Client: The target is a CopG family ribbon-helix-helix protein from the TACK group: MGRYATASAKVRRELLDEARRLNINISELIRSALEDEVRKRRLMLLEERLRAKKAILEKIDVNDVVRLIREDREAR

The starting minibinder has 86 residues: MSSEFVKAVREAQKYVVNKALEIVENAKSEEEARRKLDKFRERLFKALDKLAEKNPGISEEIIEFMKNEFSEILDEKFDYWLEKNQ

The predicted pose of the binder on its target:
């Protein structure tokens, strides 16, 4: 079982009330935003390190990443 | 120039998040969620291996990074399902 911690921020009361009226899952929104920011920062650090090595990033067809994932829909 | 690699991986990450959420939000049981996420993980890894084969110049470090990131995304969304359905 993983360990969890609470992150908190004060927000204007009316904003919180409106978010609840709109049925926004506030906890999931916060969790998803933090997870996404961490992934973005990890990727930027990786790119910085690879650029320092002068890795061959510019010759990669980077559009293949998304296309291959989307097109491999049927397993045989 | 350097942002094309980041942009492509970011779009792949977003696709994986969206598909994982679709799987867990439609799953009717823990077993179904686990099974479908495991199958998606297998497909992701096969796609990444194919990417490596098509691009011999890609660093193995990049492929391992993406495998680890995508696997973590799936684990995060499975944990979301567990919290939602306890």

Where does it sit?

Consultant: Its three helices cover hydrophobic target residues, including Leu43, Leu50 and Ile69, bordered by charged ones such as Asp36, Arg39 and Arg42. All structures and binding effects here are predicted, not measured.

Client: What do Met1→Tyr, Ser2→Lys, Arg10→Ile and Ile62→Tyr do to the binder?

Consultant: The design scores far below the start. Originally, Arg10 pairs with target Asp36 and Ile62 rests against target Leu50. No reliable complex emerges afterward, so the cause is unclear.

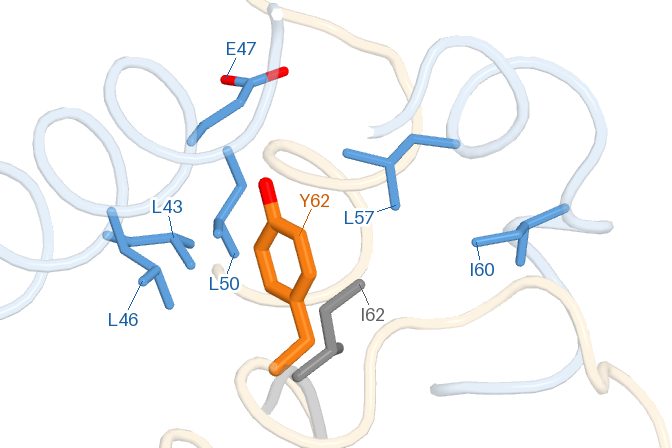
Ile62→Tyr near target Leu46 and Leu50, with the old side chain gray, the new orange and target residues blue. Only one of the repeated predictions is pictured each time, with dashes for its possible hydrogen bonds; the text follows the consensus of the predictions, so the two can differ.

Client: And Glu69→Arg with Glu76→Asp?

Consultant: They are predicted to weaken binding greatly. The glutamates form salt bridges with target Arg42 and Arg39, respectively. Reversing one charge and shortening the other side chain could disrupt both, though the new placement is uncertain.

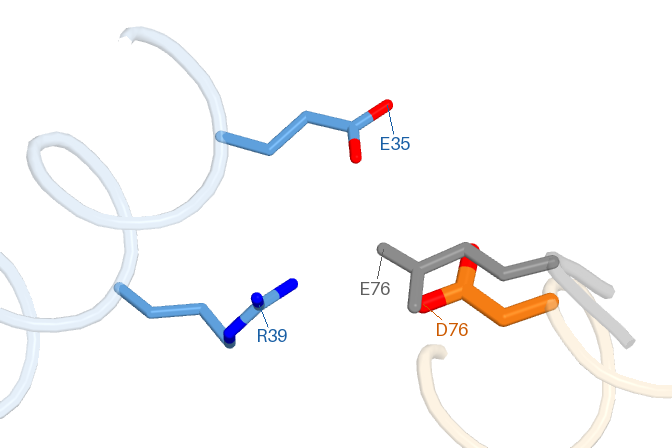
Glu76→Asp beside target Glu35 and Arg39.

Client: What about Ser2→Ile, Lys54→Asp and Glu72→Tyr?

Consultant: That ranks about level, so the start remains the running best. Position 2 leaves target Glu47, position 54 sheds a possible repulsion with target Arg67, and Tyr72 replaces a salt bridge to target Arg42 with packing. These effects may cancel.

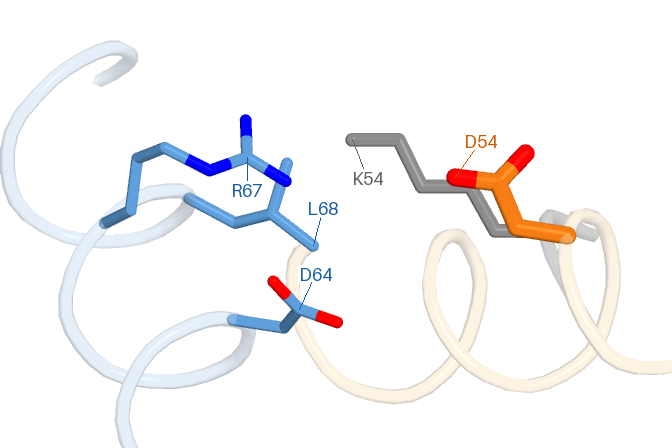
Lys54→Asp near target Asp64 and Arg67.

Client: Glu61→Gln and Glu76→His?

Consultant: Predicted binding is essentially unchanged, and neither is kept. Gln61 gives up salt bridges to target Arg49 and Lys53. His76 loses the one to target Arg39, but hydrogen-bonds to target Glu35, formerly a like-charged neighbor, which may compensate.

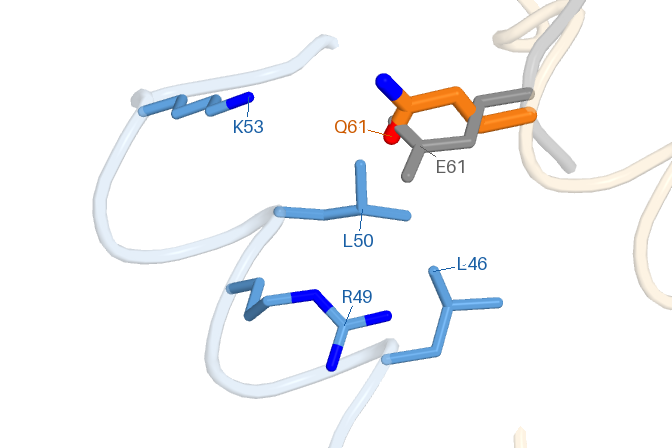
Glu61→Gln near target Arg49 and Lys53.

Client: How do Met1→Glu and Ala12→Phe fare?

Consultant: They score alongside the start, which stays. Position 1 contributes little contact either way. The larger Phe12 reaches target Val65 and Ile69, but binder Phe70 loses its contact with Ile69, perhaps offsetting that.

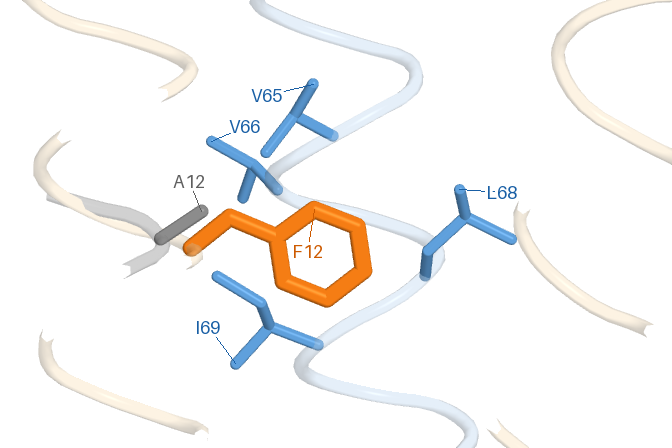
Ala12→Phe near target Val65 and Ile69.

Client: Glu69→Lys with Glu83→Asp?

Consultant: This ranks far lower. The original glutamates pair with target Arg42 and Arg31, and the mutant has no dependable placement. A positive charge facing Arg42 is again a suspect, though never isolated.

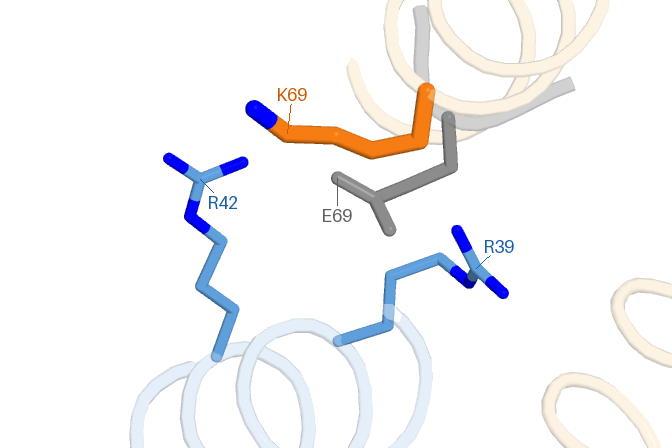
Glu69→Lys beside target Arg39 and Arg42.

Client: What about Ala8→Leu, Arg10→Ala and Glu61→Arg?

Consultant: The design is predicted to bind far more weakly. Its arrangement is unresolved, but leucine might crowd target Val62, alanine cannot pair with target Asp36, and Arg61 could repel Glu61's target partners, Arg49 and Lys53.

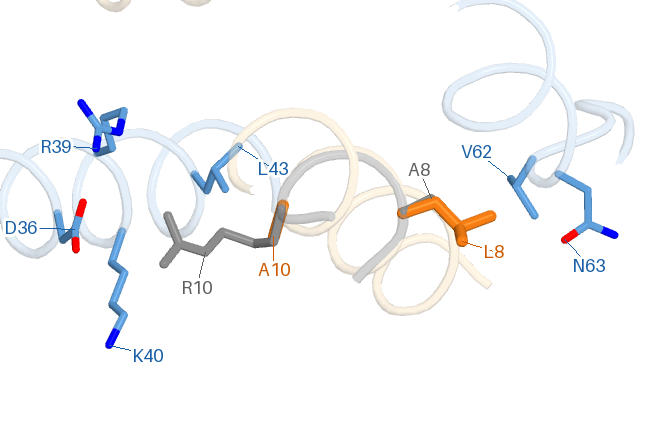
Arg10→Ala and Ala8→Leu with target Asp36, Leu43 and Val62.

Client: And Ser2→Met, Phe5→Leu and Glu83→Tyr?

Consultant: This scores above the start and becomes the running best. Met2 leaves target Glu47 and grazes Lys40, while position 5 shifts from target Leu43 and Leu57 to Ile60. Tyr83 trades a salt bridge with target Arg31 for packing against target Tyr4, which also gains a backbone hydrogen bond with binder Tyr80. That aromatic patch may help, but no mutation can be singled out.

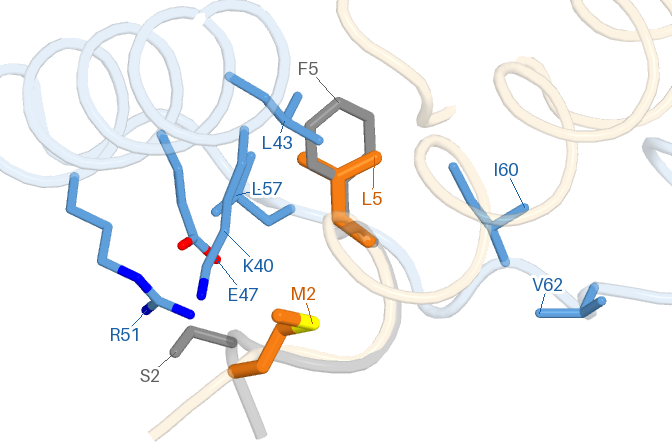
Phe5→Leu and Ser2→Met with target Lys40, Glu47 and Ile60.

Client: What do Met1→Ser and Val6→Met do on top of that?

Consultant: They are predicted to strengthen binding, and both carry forward. Ser1 only brushes target Val62, and Met6 keeps valine's contacts with target Leu43 and Glu47. Binder Met2 now settles against target Glu47, Leu50 and Arg51, so the gain may reflect repacking nearby.

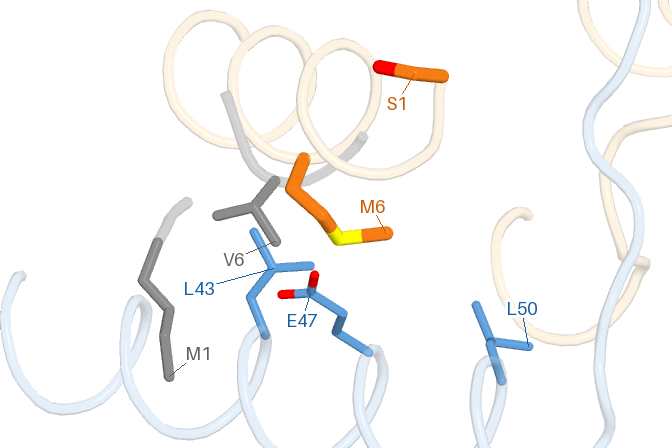
Val6→Met and Met1→Ser with target Leu43, Glu47 and Leu50.

Client: Arg10→Gln and Gly57→Glu?

Consultant: They rank lower than the running best. Gln10 retains target Leu43 but loses Lys40 and the Asp36 salt bridge, a plausible cost. Loop position 57 only skims the target either way.

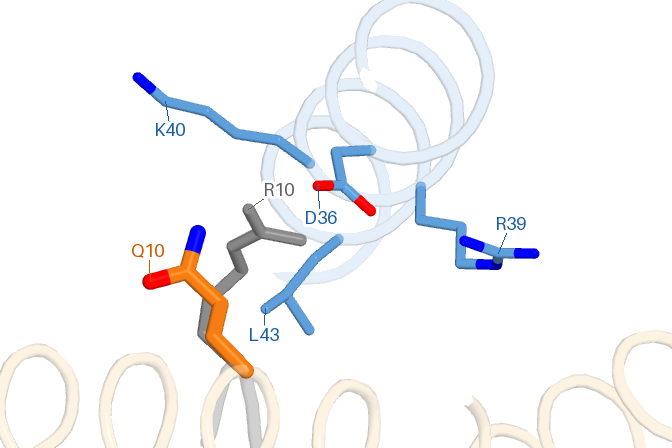
Arg10→Gln near target Asp36, Lys40 and Leu43.

Client: How about Lys14→Arg, Ile58→Val and Glu69→Trp?

Consultant: That scores far below the running best. Position 14 loses a marginal contact, and Val58 still meets target Ile60. Trp69 lies against target Arg42 and Leu43 without the salt bridge, and binder Arg10 loses target Asp36. Bulk seems a poor substitute for charge here.

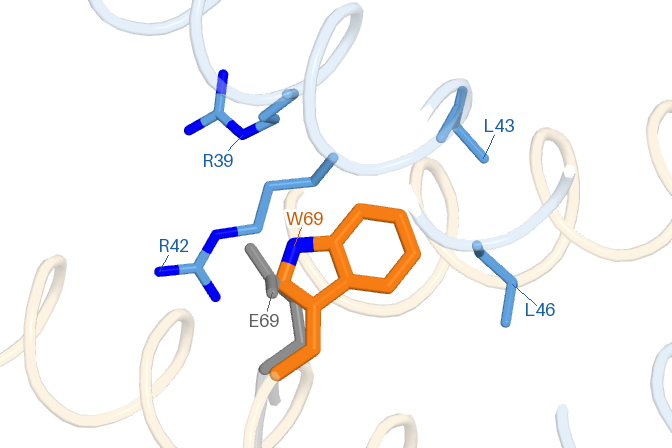
Glu69→Trp beside target Arg42 and Leu43.

Client: Tyr15→Val, Lys77→Leu and Tyr83→Arg?

Consultant: Together they are predicted to weaken binding sharply. They remove Tyr15's ring from target Ile69 and Arg70, Lys77's charge from target Glu35, and Tyr83's ring from target Tyr4. Without a trustworthy new complex, any could be responsible.

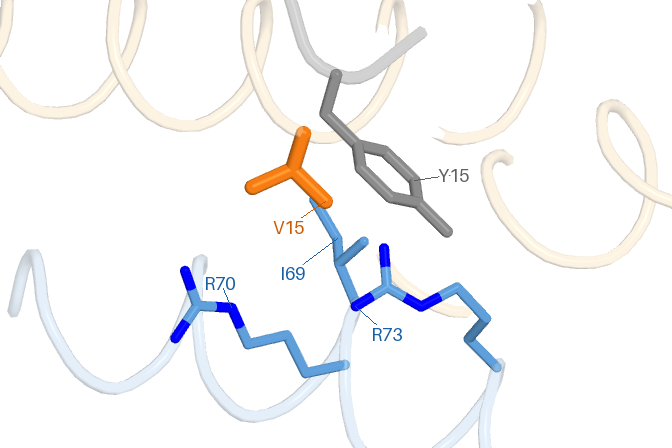
Tyr15→Val near target Ile69 and Arg70.

Client: What of Ala8→Thr, Lys14→Ser, Tyr15→Phe and Asp79→Glu?

Consultant: The design ranks lower. Thr8 adds target Val62, Ser14 loses a faint contact, and Phe15 preserves tyrosine's packing. The longer Glu79 loses a salt bridge to target Arg3 and a backbone hydrogen bond to Tyr4, which may explain the drop.

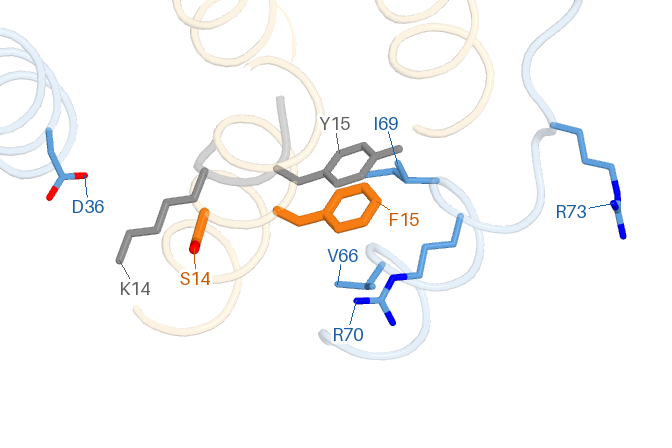
Tyr15→Phe and Lys14→Ser with target Asp36, Ile69 and Arg70.

Client: And Ala8→Val, Glu72→Pro and Tyr83→Phe?

Consultant: This is predicted to bind more weakly. Val8 adds target Val62 and Phe83 keeps target Tyr4. Pro72 forfeits a salt bridge to target Arg42 and, lacking a backbone amide hydrogen, may distort the binder's third helix. Since the Tyr72 design loses that bridge without falling, distortion seems likelier.

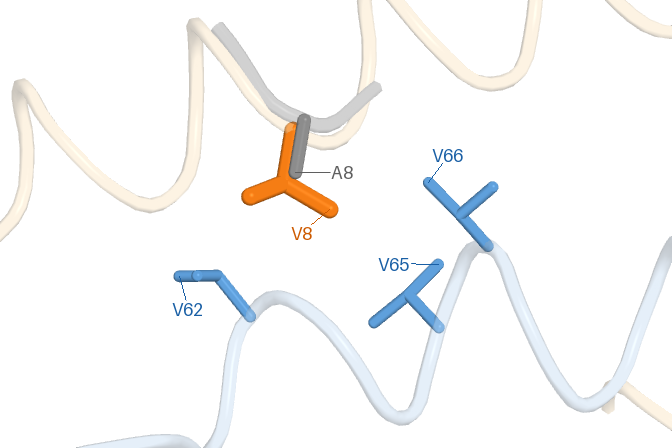
Ala8→Val near target Val62 and Val65.

Client: Arg10→Trp, Lys54→Arg, Ser59→Pro and Ile62→Val?

Consultant: These rank higher, giving a new running best. Trp10 loses the salt bridge but spreads across target Asp36, Arg39, Lys40 and Leu43, where long side chains offer carbon surface to a ring. Arg54 gains a salt bridge to target Asp64, despite nearby Arg67. Pro59, in a loop, packs against target Leu50 and Leu57, while the smaller Val62 eases off Leu50. Their individual contributions are unknown.

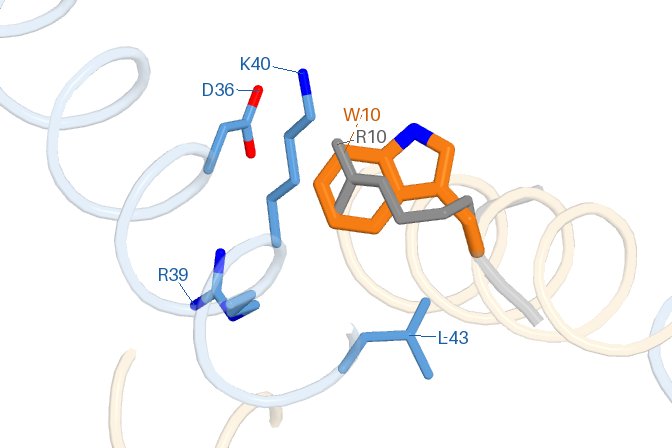
Arg10→Trp with target Asp36, Arg39, Lys40 and Leu43.

Client: What about Met6→Phe, Ala12→Gly, Leu21→Trp and Ala47→Gln?

Consultant: They score below the running best. Phe6 adds target Leu46 and Leu50, Gln47 adds hydrogen bonds to target Glu71 and the Leu68 backbone, and Trp21 grazes target Glu28. However, binder Leu44 and Leu48 both lose target Ile69, and flexible Gly12 may destabilize the first helix.

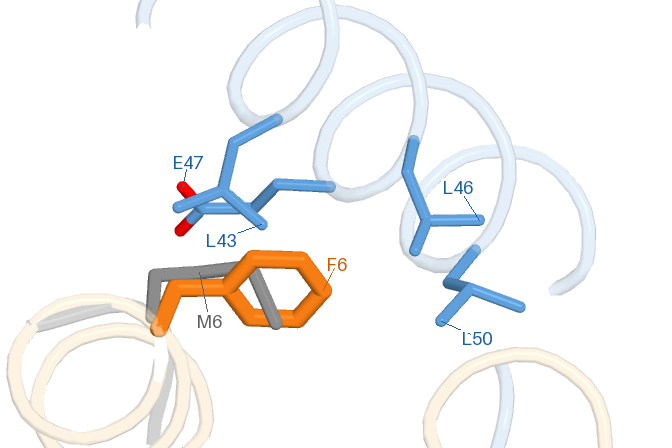
Met6→Phe near target Leu43, Leu46, Glu47 and Leu50.

Client: Which design is best overall?

Consultant: The one carrying Met1→Ser, Ser2→Met, Phe5→Leu, Val6→Met, Arg10→Trp, Lys54→Arg, Ser59→Pro, Ile62→Val and Glu83→Tyr, which ranks far higher than the start: SMSELMKAVWEAQKYVVNKALEIVENAKSEEEARRKLDKFRERLFKALDKLAERNPGIPEEVIEFMKNEFSEILDEKFDYWLYKNQ

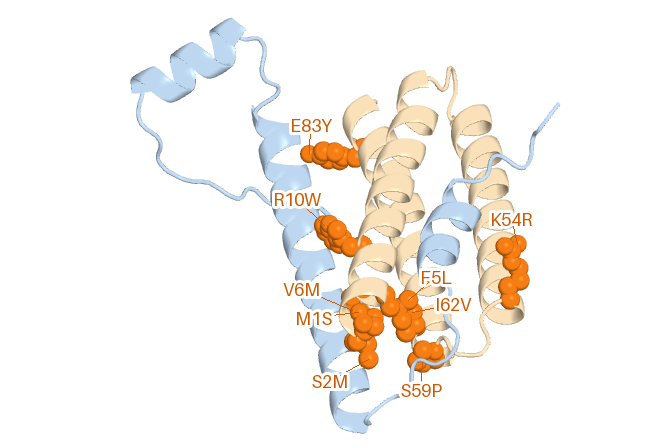
The final complex, with the target pale blue, the binder pale orange and side chains differing from the start as orange spheres.

Client: So what does this target want from a binder?

Consultant: The predictions favor hydrophobic packing edged with complementary charges, although grouped mutations make each assignment tentative. Binder Met2, Leu5, Met6, Pro59 and Phe65 cover the target's Leu43, Leu46, Leu50 and Leu57, while binder Leu44, Leu48 and an aromatic residue at 15 surround target Ile69. A broad side chain suits position 10, and a ring at 83 meets target Tyr4. Around these, binder Glu69, Asp79, Arg54 and Lys77 pair with target Arg42, Arg3, Asp64 and Glu35, respectively.

The predictions disfavor positive or bulky residues at 69, smaller residues at 10, and proline or glycine within helices. Extra contacts do not appear to help when existing packing is lost.